# Shaping a nanobody against prophage pi2 protein 38

Our target is prophage pi2 protein 38, and our binder is a nanobody of 121 residues.

Target sequence: MKLVEFAELLTETGLIIQYHSFKKGQAPNPPYVVYTAGRPVVQLGDNQQEFKVDTVIVELVTDKKELALEEKLENLLNQSKFFFEKEDETYIDSEELFVVTYSVYLY

Starting nanobody: EVQLVESGGRLVRTGGSLRLSCAASGDTSSIHAMGWFRQAPGKEREVVAEILLKSGYTWHADFVKGRFTISRDNAKNTVYLQMNSLKPEDTAVYYCAAGPGFFLDGDYDHWGQGTQVTVSS

Modelled complex:
Amino acid sequence: MKLVEFAELLTETGLIIQYHSFKKGQAPNPPYVVYTAGRPVVQLGDNQQEFKVDTVIVELVTDKKELALEEKLENLLNQSKFFFEKEDETYIDSEELFVVTYSVYLY
Amino acid sequence: EVQLVESGGRLVRTGGSLRLSCAASGDTSSIHAMGWFRQAPGKEREVVAEILLKSGYTWHADFVKGRFTISRDNAKNTVYLQMNSLKPEDTAVYYCAAGPGFFLDGDYDHWGQGTQVTVSS
């Protein structure tokens, strides 16, 4: 599974989707999604050989707590073949933004 | 530029089935999502089911889960709502909607005229 295929899935949401970061002064009004390549994880196969699983870090950025958007994103990931873990939720006081982070595994 | 035409609404008895259709025409190149909404008298409009046309991802509201199924026929630019085990509380005008996505309410830019579904006891 490739990052490009994952990014194509995100574009179908209709949200603004950005790899890594926005240019200085160009972040849009929330909600939007930022995604970046994460650190690959190593797993053991059935024969005990090691293999790498690429990961994507996905951040859903909102200006208020939006449980419905989180549910839609999580349901989309569940119906696609991507395993994910919901990580931390952070509030950035200076920006007044909520950031919900997901780690997505590209098996 | 995009036109949505619903069809299939009618009177059916409790426990019956009905299939709604929504045909999209015009320039559909920017349409990624379609959905079904309903509005009963005196109630706010509510989302029933949604589909992403390219990936095939679907979502159904809890109150219809297991009874209604959204599907698509991309060759005909048509989306369907199969409604089974109908109940009187399903009585409503059903609207088709389309847009570039469905994560935001404003994403649905185009709406049909609605089709009446009435479920009798």

The site we consider is mostly helical. Target Leu9, Glu12 and Thr13 lead into a loop at Gly14 and Leu15, while a helical stretch from Ala68 to Ser80 mixes leucines with charged and polar side chains.

Numbering runs sequentially along each chain, without an antibody scheme, and the nanobody's binding loops are CDR1, CDR2 and CDR3. Every structure and outcome here is computed, not measured at the bench. Each mutant is built on the running best, initially the starting nanobody.

## K54M+F103R

Q: Would K54M+F103R be preferred over the running best for engaging the target?

A: No, the running best is predicted to bind better. CDR2 loses a positive charge, and CDR3 trades an aromatic ring for one. Neither design has a reliable placement on the target, so contacts cannot tell us why.

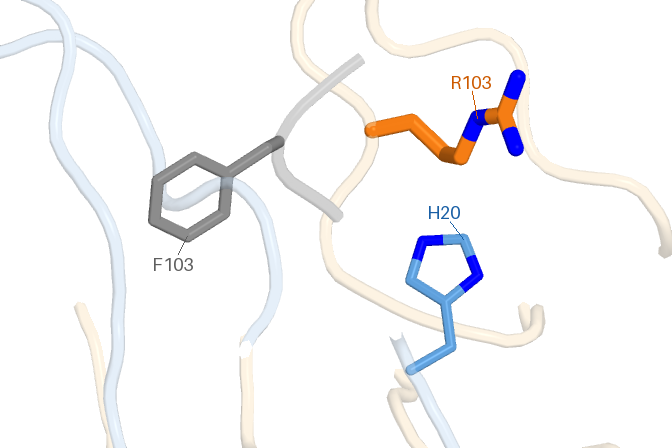
F103R near target His20, with the old binder laid onto the new pose (old side chain gray, new one orange, target residues blue). These views use one predicted model apiece and draw its polar contacts as dashes; the text goes by what most predictions agree on, which may be fewer bonds.

## L52Y+S55N

Q: True or false: with L52Y+S55N, the nanobody no longer binds as well as the running best.

A: True, it is predicted to bind less well. Both CDR2 side chains grow, but without a settled pose we cannot say whether bulk is the problem.

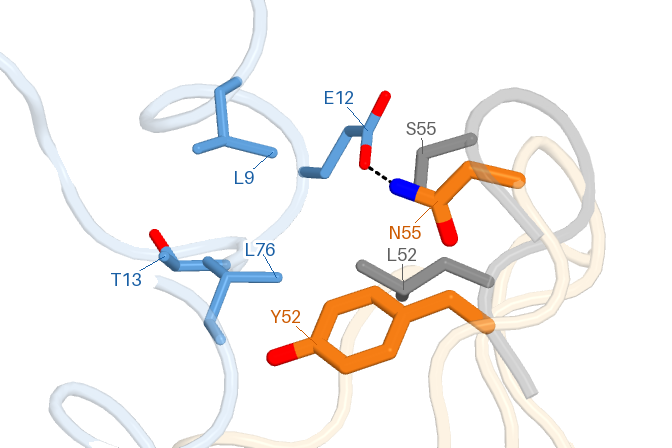
L52Y+S55N with target Leu9, Glu12, Thr13 and Leu76.

## H32L+K54R

Q: How does H32L+K54R compare with the running best?

A: It probably underperforms. CDR1 becomes more hydrophobic while CDR2 keeps its charge. The placement remains uncertain, and neither substitution can be singled out.

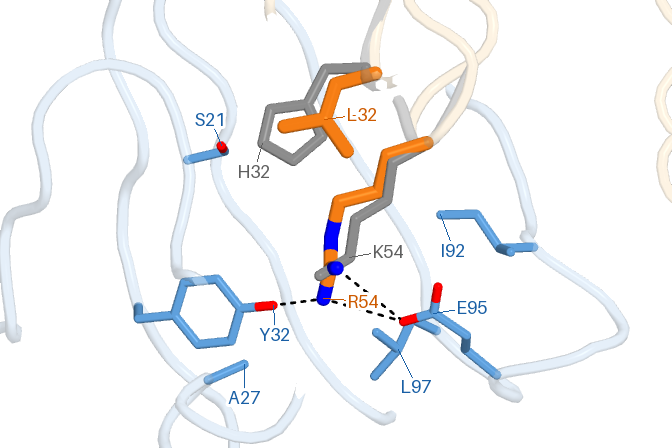
H32L+K54R, old binder laid onto the new pose, with target Ser21, Ala27, Tyr32, Ile92, Glu95 and Leu97.

## S55H

Q: What is the expected affinity change for S55H?

A: None to speak of is predicted. Replacing this CDR2 hydroxyl with an imidazole ring leaves the pose unresolved, and we keep serine.

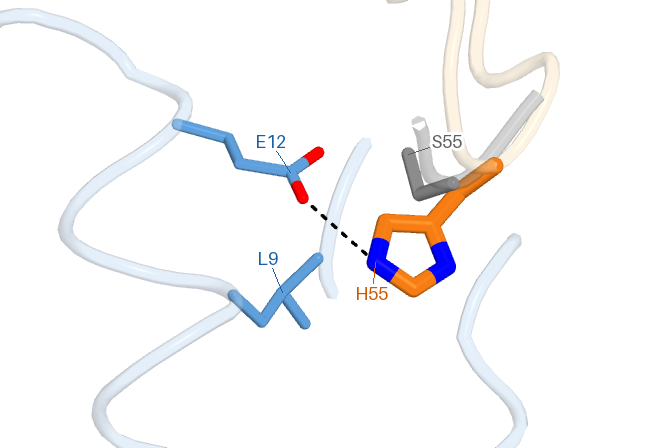
S55H beside target Leu9 and Glu12.

## Y57M

Q: Judge Y57M: does binding to the target drop?

A: No, predicted binding holds steady. A flexible methionine replaces an aromatic side chain in CDR2, with no dependable contacts before or after. The starting nanobody remains the running best.

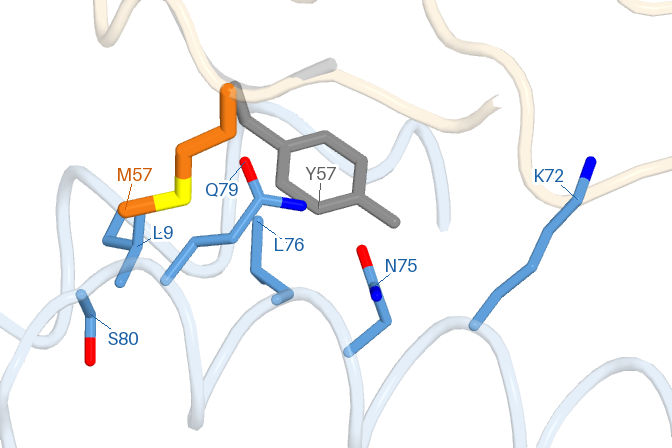
Y57M with target Leu9, Lys72, Asn75, Leu76, Gln79 and Ser80.

## F103V+L104F

Q: Is F103V+L104F predicted to bind more strongly?

A: No, it is predicted to bind more weakly. The pair effectively moves an aromatic ring one step along CDR3. Both positions stay hydrophobic, so shape may matter, though we have no trustworthy pose to check.

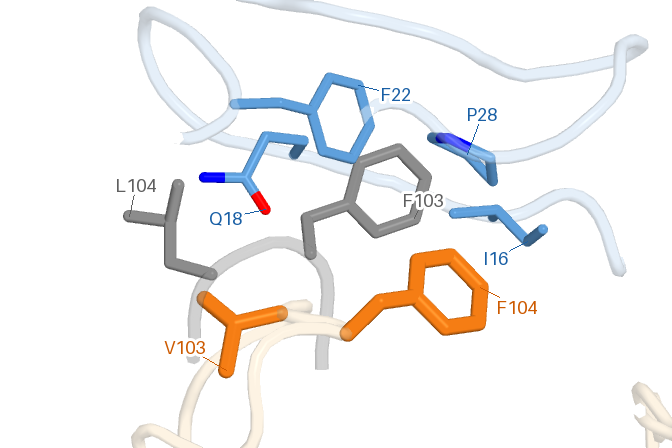
F103V+L104F, old binder laid onto the new pose, with target Ile16, Gln18, Phe22 and Pro28.

## G101Y+D107S

Q: Would we prefer G101Y+D107S over the running best?

A: No, the running best is expected to bind better. CDR3 gives up a flexible glycine and a negative charge, but neither design docks clearly enough to explain the result.

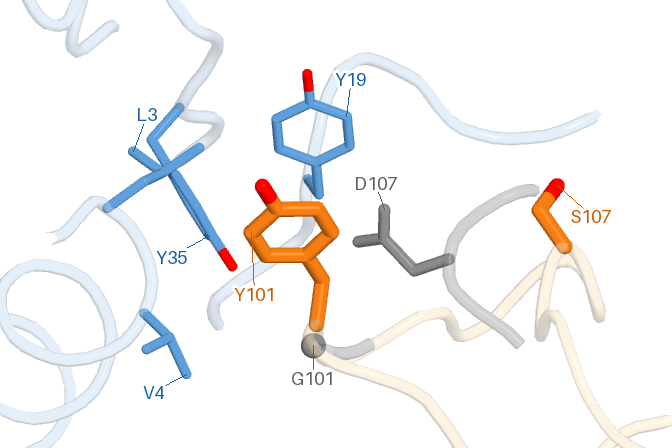
G101Y+D107S, old binder laid onto the new pose, with target Leu3, Val4, Tyr19 and Tyr35.

## L52A+P100K

Q: True or false: L52A+P100K binds less well than the running best.

A: False, it is predicted to bind far better and becomes the running best. A defined pose now emerges, with binder Ala52 in CDR2 against target Glu12 and binder Lys100 in CDR3 against target Gly14. A smaller residue at 52 may let the target approach, and removing proline may free the CDR3 backbone. Because the substitutions arrive together, we cannot credit either alone.

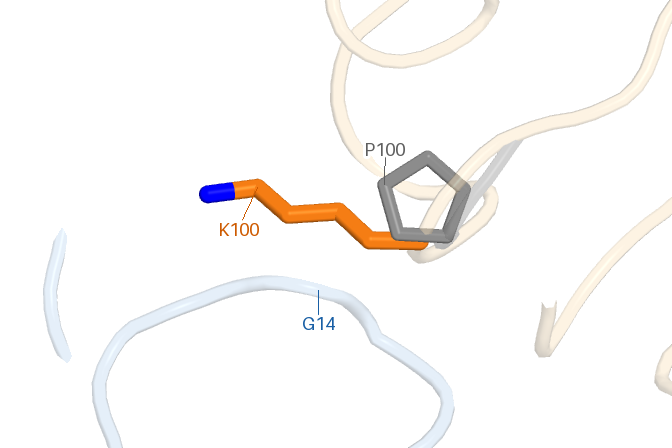
P100K beside target Gly14.

## G101I+L104F

Q: How does G101I+L104F fare against the running best?

A: It probably underperforms by a wide margin, and the defined pose disappears. Binder Gly101 only grazes target Glu12, Thr13 and Gly14, while binder Leu104 rests against target Leu15 and Pro31. Bulkier side chains may crowd this surface, or the loop may need glycine's backbone freedom.

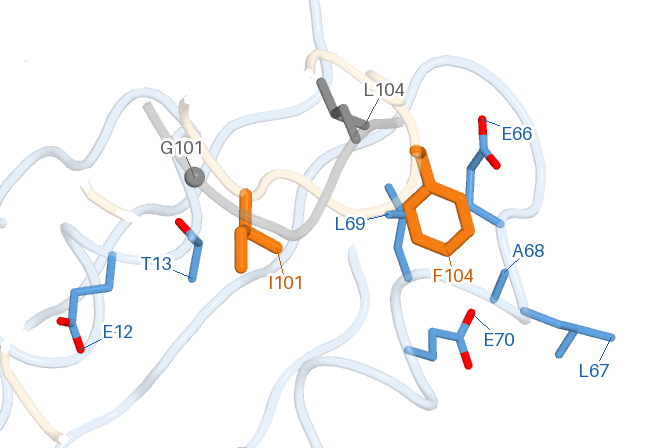
G101I+L104F laid onto the earlier pose, with target Glu12, Thr13 and Glu66 through Glu70.

## F102L

Q: What affinity change should we expect from F102L?

A: A large predicted decrease. Binder Phe102 lies against target Glu12 and Leu76, pairs its backbone with those of target Glu12 and Thr13, and makes a backbone hydrogen bond to target Lys72. With leucine, no reliable pose remains. Leucine offers the same backbone groups, so we infer that the ring helps hold this part of CDR3 in position.

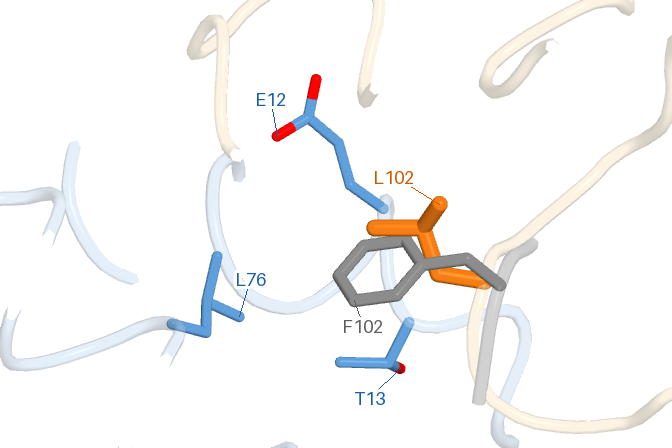
F102L with target Glu12, Thr13 and Leu76.

## A52H+F103N

Q: Does binding drop with A52H+F103N?

A: Yes, predicted binding drops sharply, and the placement becomes uncertain. Binder Phe103 nestles among target Thr13, Leu15, Leu69, Lys72 and Leu73, a largely nonpolar patch that should suit asparagine poorly. Histidine meanwhile restores bulk where binder Ala52 meets target Glu12. Either substitution could be responsible.

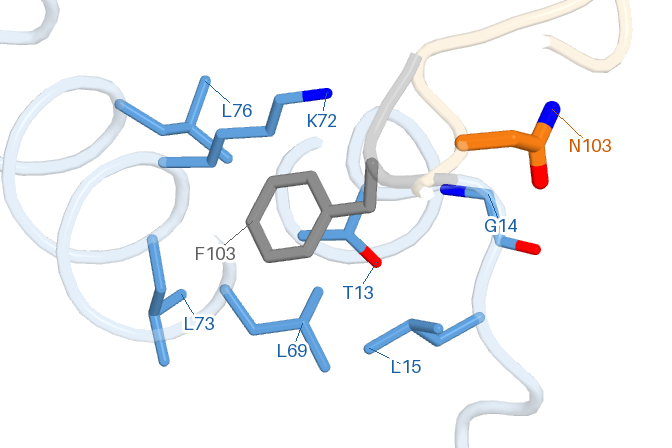
F103N among target Thr13, Gly14, Leu15, Leu69, Lys72, Leu73 and Leu76.

## K54Y+G101D

Q: Is K54Y+G101D predicted to bind more strongly?

A: No, its modelled binding is far weaker, with no settled pose. Binder Lys54 touches target Glu12 and hydrogen-bonds to it through the backbone. Removing that positive charge while adding a negative one at binder position 101, also near this glutamate, plausibly makes the electrostatics unfavorable.

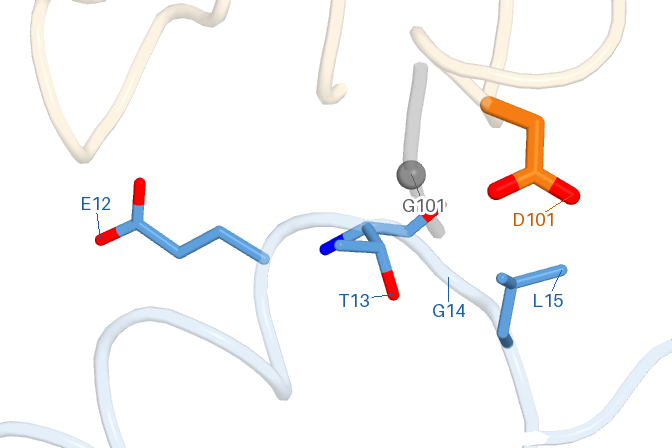
G101D with target Glu12, Thr13, Gly14 and Leu15.

## Y57I

Q: Would Y57I be preferred over the running best?

A: Yes, it is predicted to bind better, and we carry it forward. Binder Tyr57 lies against target Asn75, Leu76 and Gln79; isoleucine keeps the latter two and exchanges Asn75 for target Leu9. A compact, branched side chain seems to suit these leucines.

The neighbors adjust too. Binder Thr58 gains hydrogen bonds to target Asn75 and Gln79, and binder Trp59 settles against target Lys72. In exchange, binder Phe102 loses touch with target Leu76, and binder Phe103 loses its backbone hydrogen bond to target Lys72.

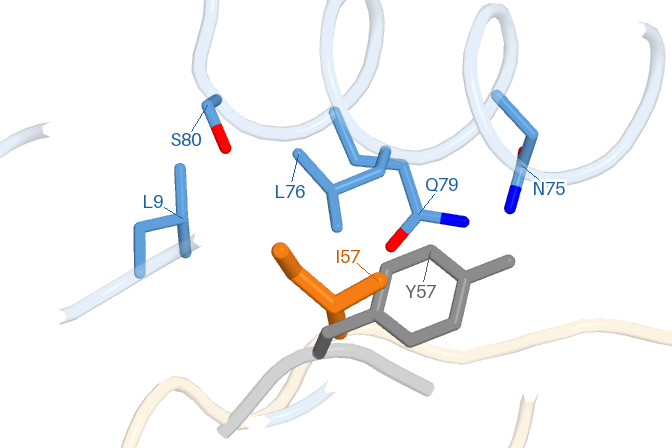
Y57I with target Leu9, Asn75, Leu76, Gln79 and Ser80.

## S55R+I57T

Q: True or false: with S55R+I57T, binding falls short of the running best.

A: False, predicted binding improves, making this the running best. Where binder Ser55 hydrogen-bonds to target Glu12, arginine forms a salt bridge, also contacting target Leu9 and making a backbone hydrogen bond to target Gln79. Binder Thr57 gives up isoleucine's contact with target Leu9, sits against target Asn75 and Leu76, and hydrogen-bonds to target Gln79.

The pose shifts as well. Binder Lys54 trades its backbone hydrogen bond to target Glu12 for packing and a salt bridge, while binder Ala52 leaves that glutamate. Binder Trp59 reaches target Ala68, and binder Thr58 loses a backbone hydrogen bond to target Gln79. Better charge and polar pairing may explain the gain, which belongs to the pair.

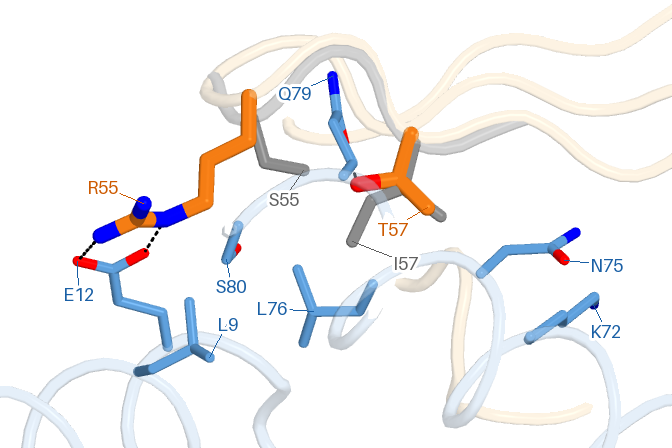
S55R+I57T, old binder laid onto the new pose, with target Leu9, Glu12, Lys72, Asn75, Leu76, Gln79 and Ser80.

## H32Y

Q: How does H32Y measure up to the running best?

A: It probably underperforms badly, and its pose is no longer dependable. Binder His32 in CDR1 has no persistent contact with the target, so the contacts do not explain this. An indirect effect on loop shape is possible.

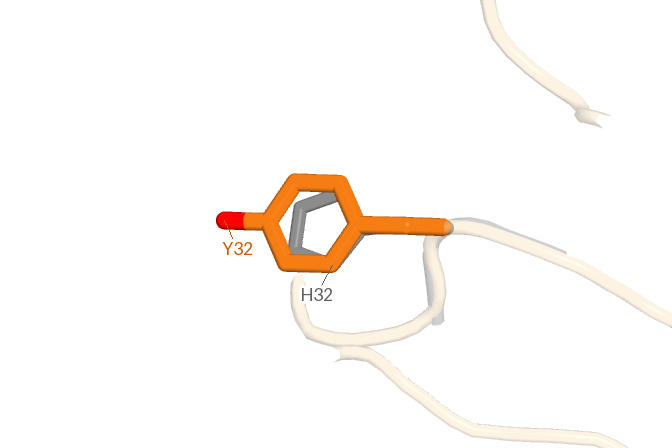
H32Y laid onto the earlier pose, with no target residue close enough to draw.

## I31S

Q: What is the expected affinity change for I31S?

A: Essentially none is predicted. Neither isoleucine nor serine at this CDR1 position touches the target consistently, which fits the indifference. We keep isoleucine.

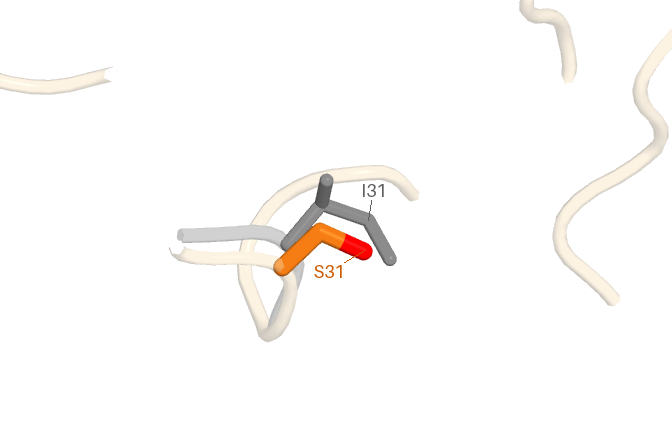
I31S, with no target residue close enough to draw.

## R55K+T57S

Q: Judge R55K+T57S: does binding drop?

A: Yes, computed binding drops steeply, and the nanobody loses its clear placement. Lysine keeps the charge but lacks the guanidinium group that binder Arg55 offers target Glu12. Serine keeps the hydroxyl but lacks the methyl that may help binder Thr57 fit against target Asn75 and Leu76. Apparently charge and a hydroxyl are not enough, though we cannot separate the two losses.

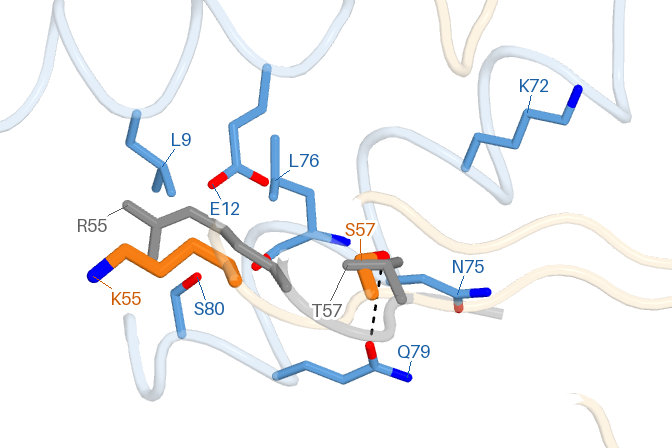
R55K+T57S with target Leu9, Glu12, Lys72, Asn75, Leu76, Gln79 and Ser80.

## K54R+F102W

Q: Is K54R+F102W predicted to bind more strongly?

A: No, it is predicted to bind far more weakly. Binder Arg54 forms a salt bridge with target Glu8, replacing lysine's bridge to target Glu12. Binder Trp102 keeps phenylalanine's contacts with target Lys72 and adds a hydrogen bond to the backbone of target Glu12.

Elsewhere, binder Thr58 regains its backbone hydrogen bond to target Gln79 and binder Leu104 meets target Leu15, but binder Arg55 and Thr57 lose their hydrogen bonds to target Gln79. Those losses may outweigh the gains.

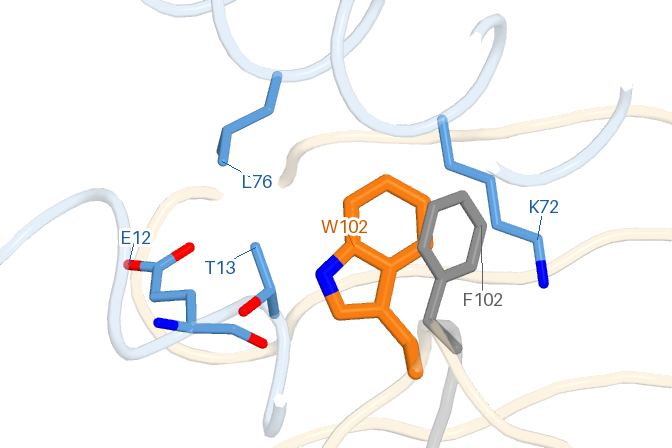
F102W with target Glu12, Thr13, Lys72 and Leu76.

## What the target wants

The best design overall is the S55R+I57T mutant, which carries L52A+S55R+Y57T+P100K relative to the start. It is predicted to bind far better than the starting nanobody, with moderate confidence in its interface.

Final nanobody: EVQLVESGGRLVRTGGSLRLSCAASGDTSSIHAMGWFRQAPGKEREVVAEIALKRGTTWHADFVKGRFTISRDNAKNTVYLQMNSLKPEDTAVYYCAAGKGFFLDGDYDHWGQGTQVTVSS

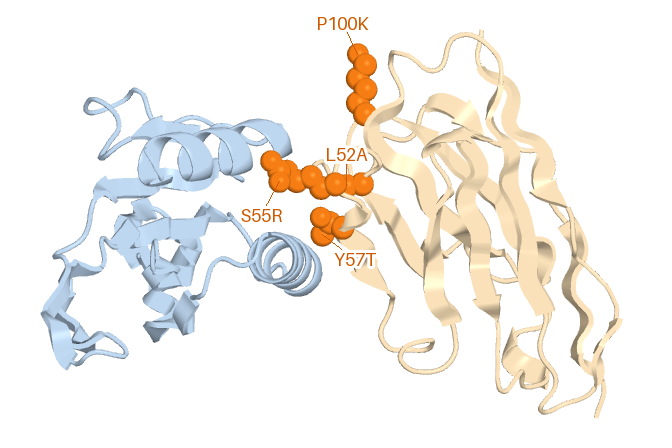
The final complex, with the target pale blue, the binder pale orange and the side chains that differ from the start as orange spheres.

The predictions favor a hydrophobic anchor surrounded by matched charges. Binder Phe103 sits among target Thr13, Leu15, Leu69, Lys72, Leu73 and Leu76, while binder Phe102 and Trp59 lean on target Lys72. Salt bridges join binder Lys54 and Arg55 to target Glu12, binder Glu50 to target Lys72, and binder Lys65 to target Glu71. That last glutamate also hydrogen-bonds to binder Trp59, but may be repelled by nearby binder Asp62.

Along the binder, the predictions favor a small Ala52 together with Lys100, and Arg55 together with a compact, branched Thr57 that can hydrogen-bond to target Gln79. They disfavor leucine at 102 and tyrosine at 32, even though position 32 makes no lasting target contact. On the evidence of paired substitutions only, they also discourage bulk at 52, replacing Lys54, Gly101 or Phe103, and assuming that lysine and serine can stand in for Arg55 and Thr57.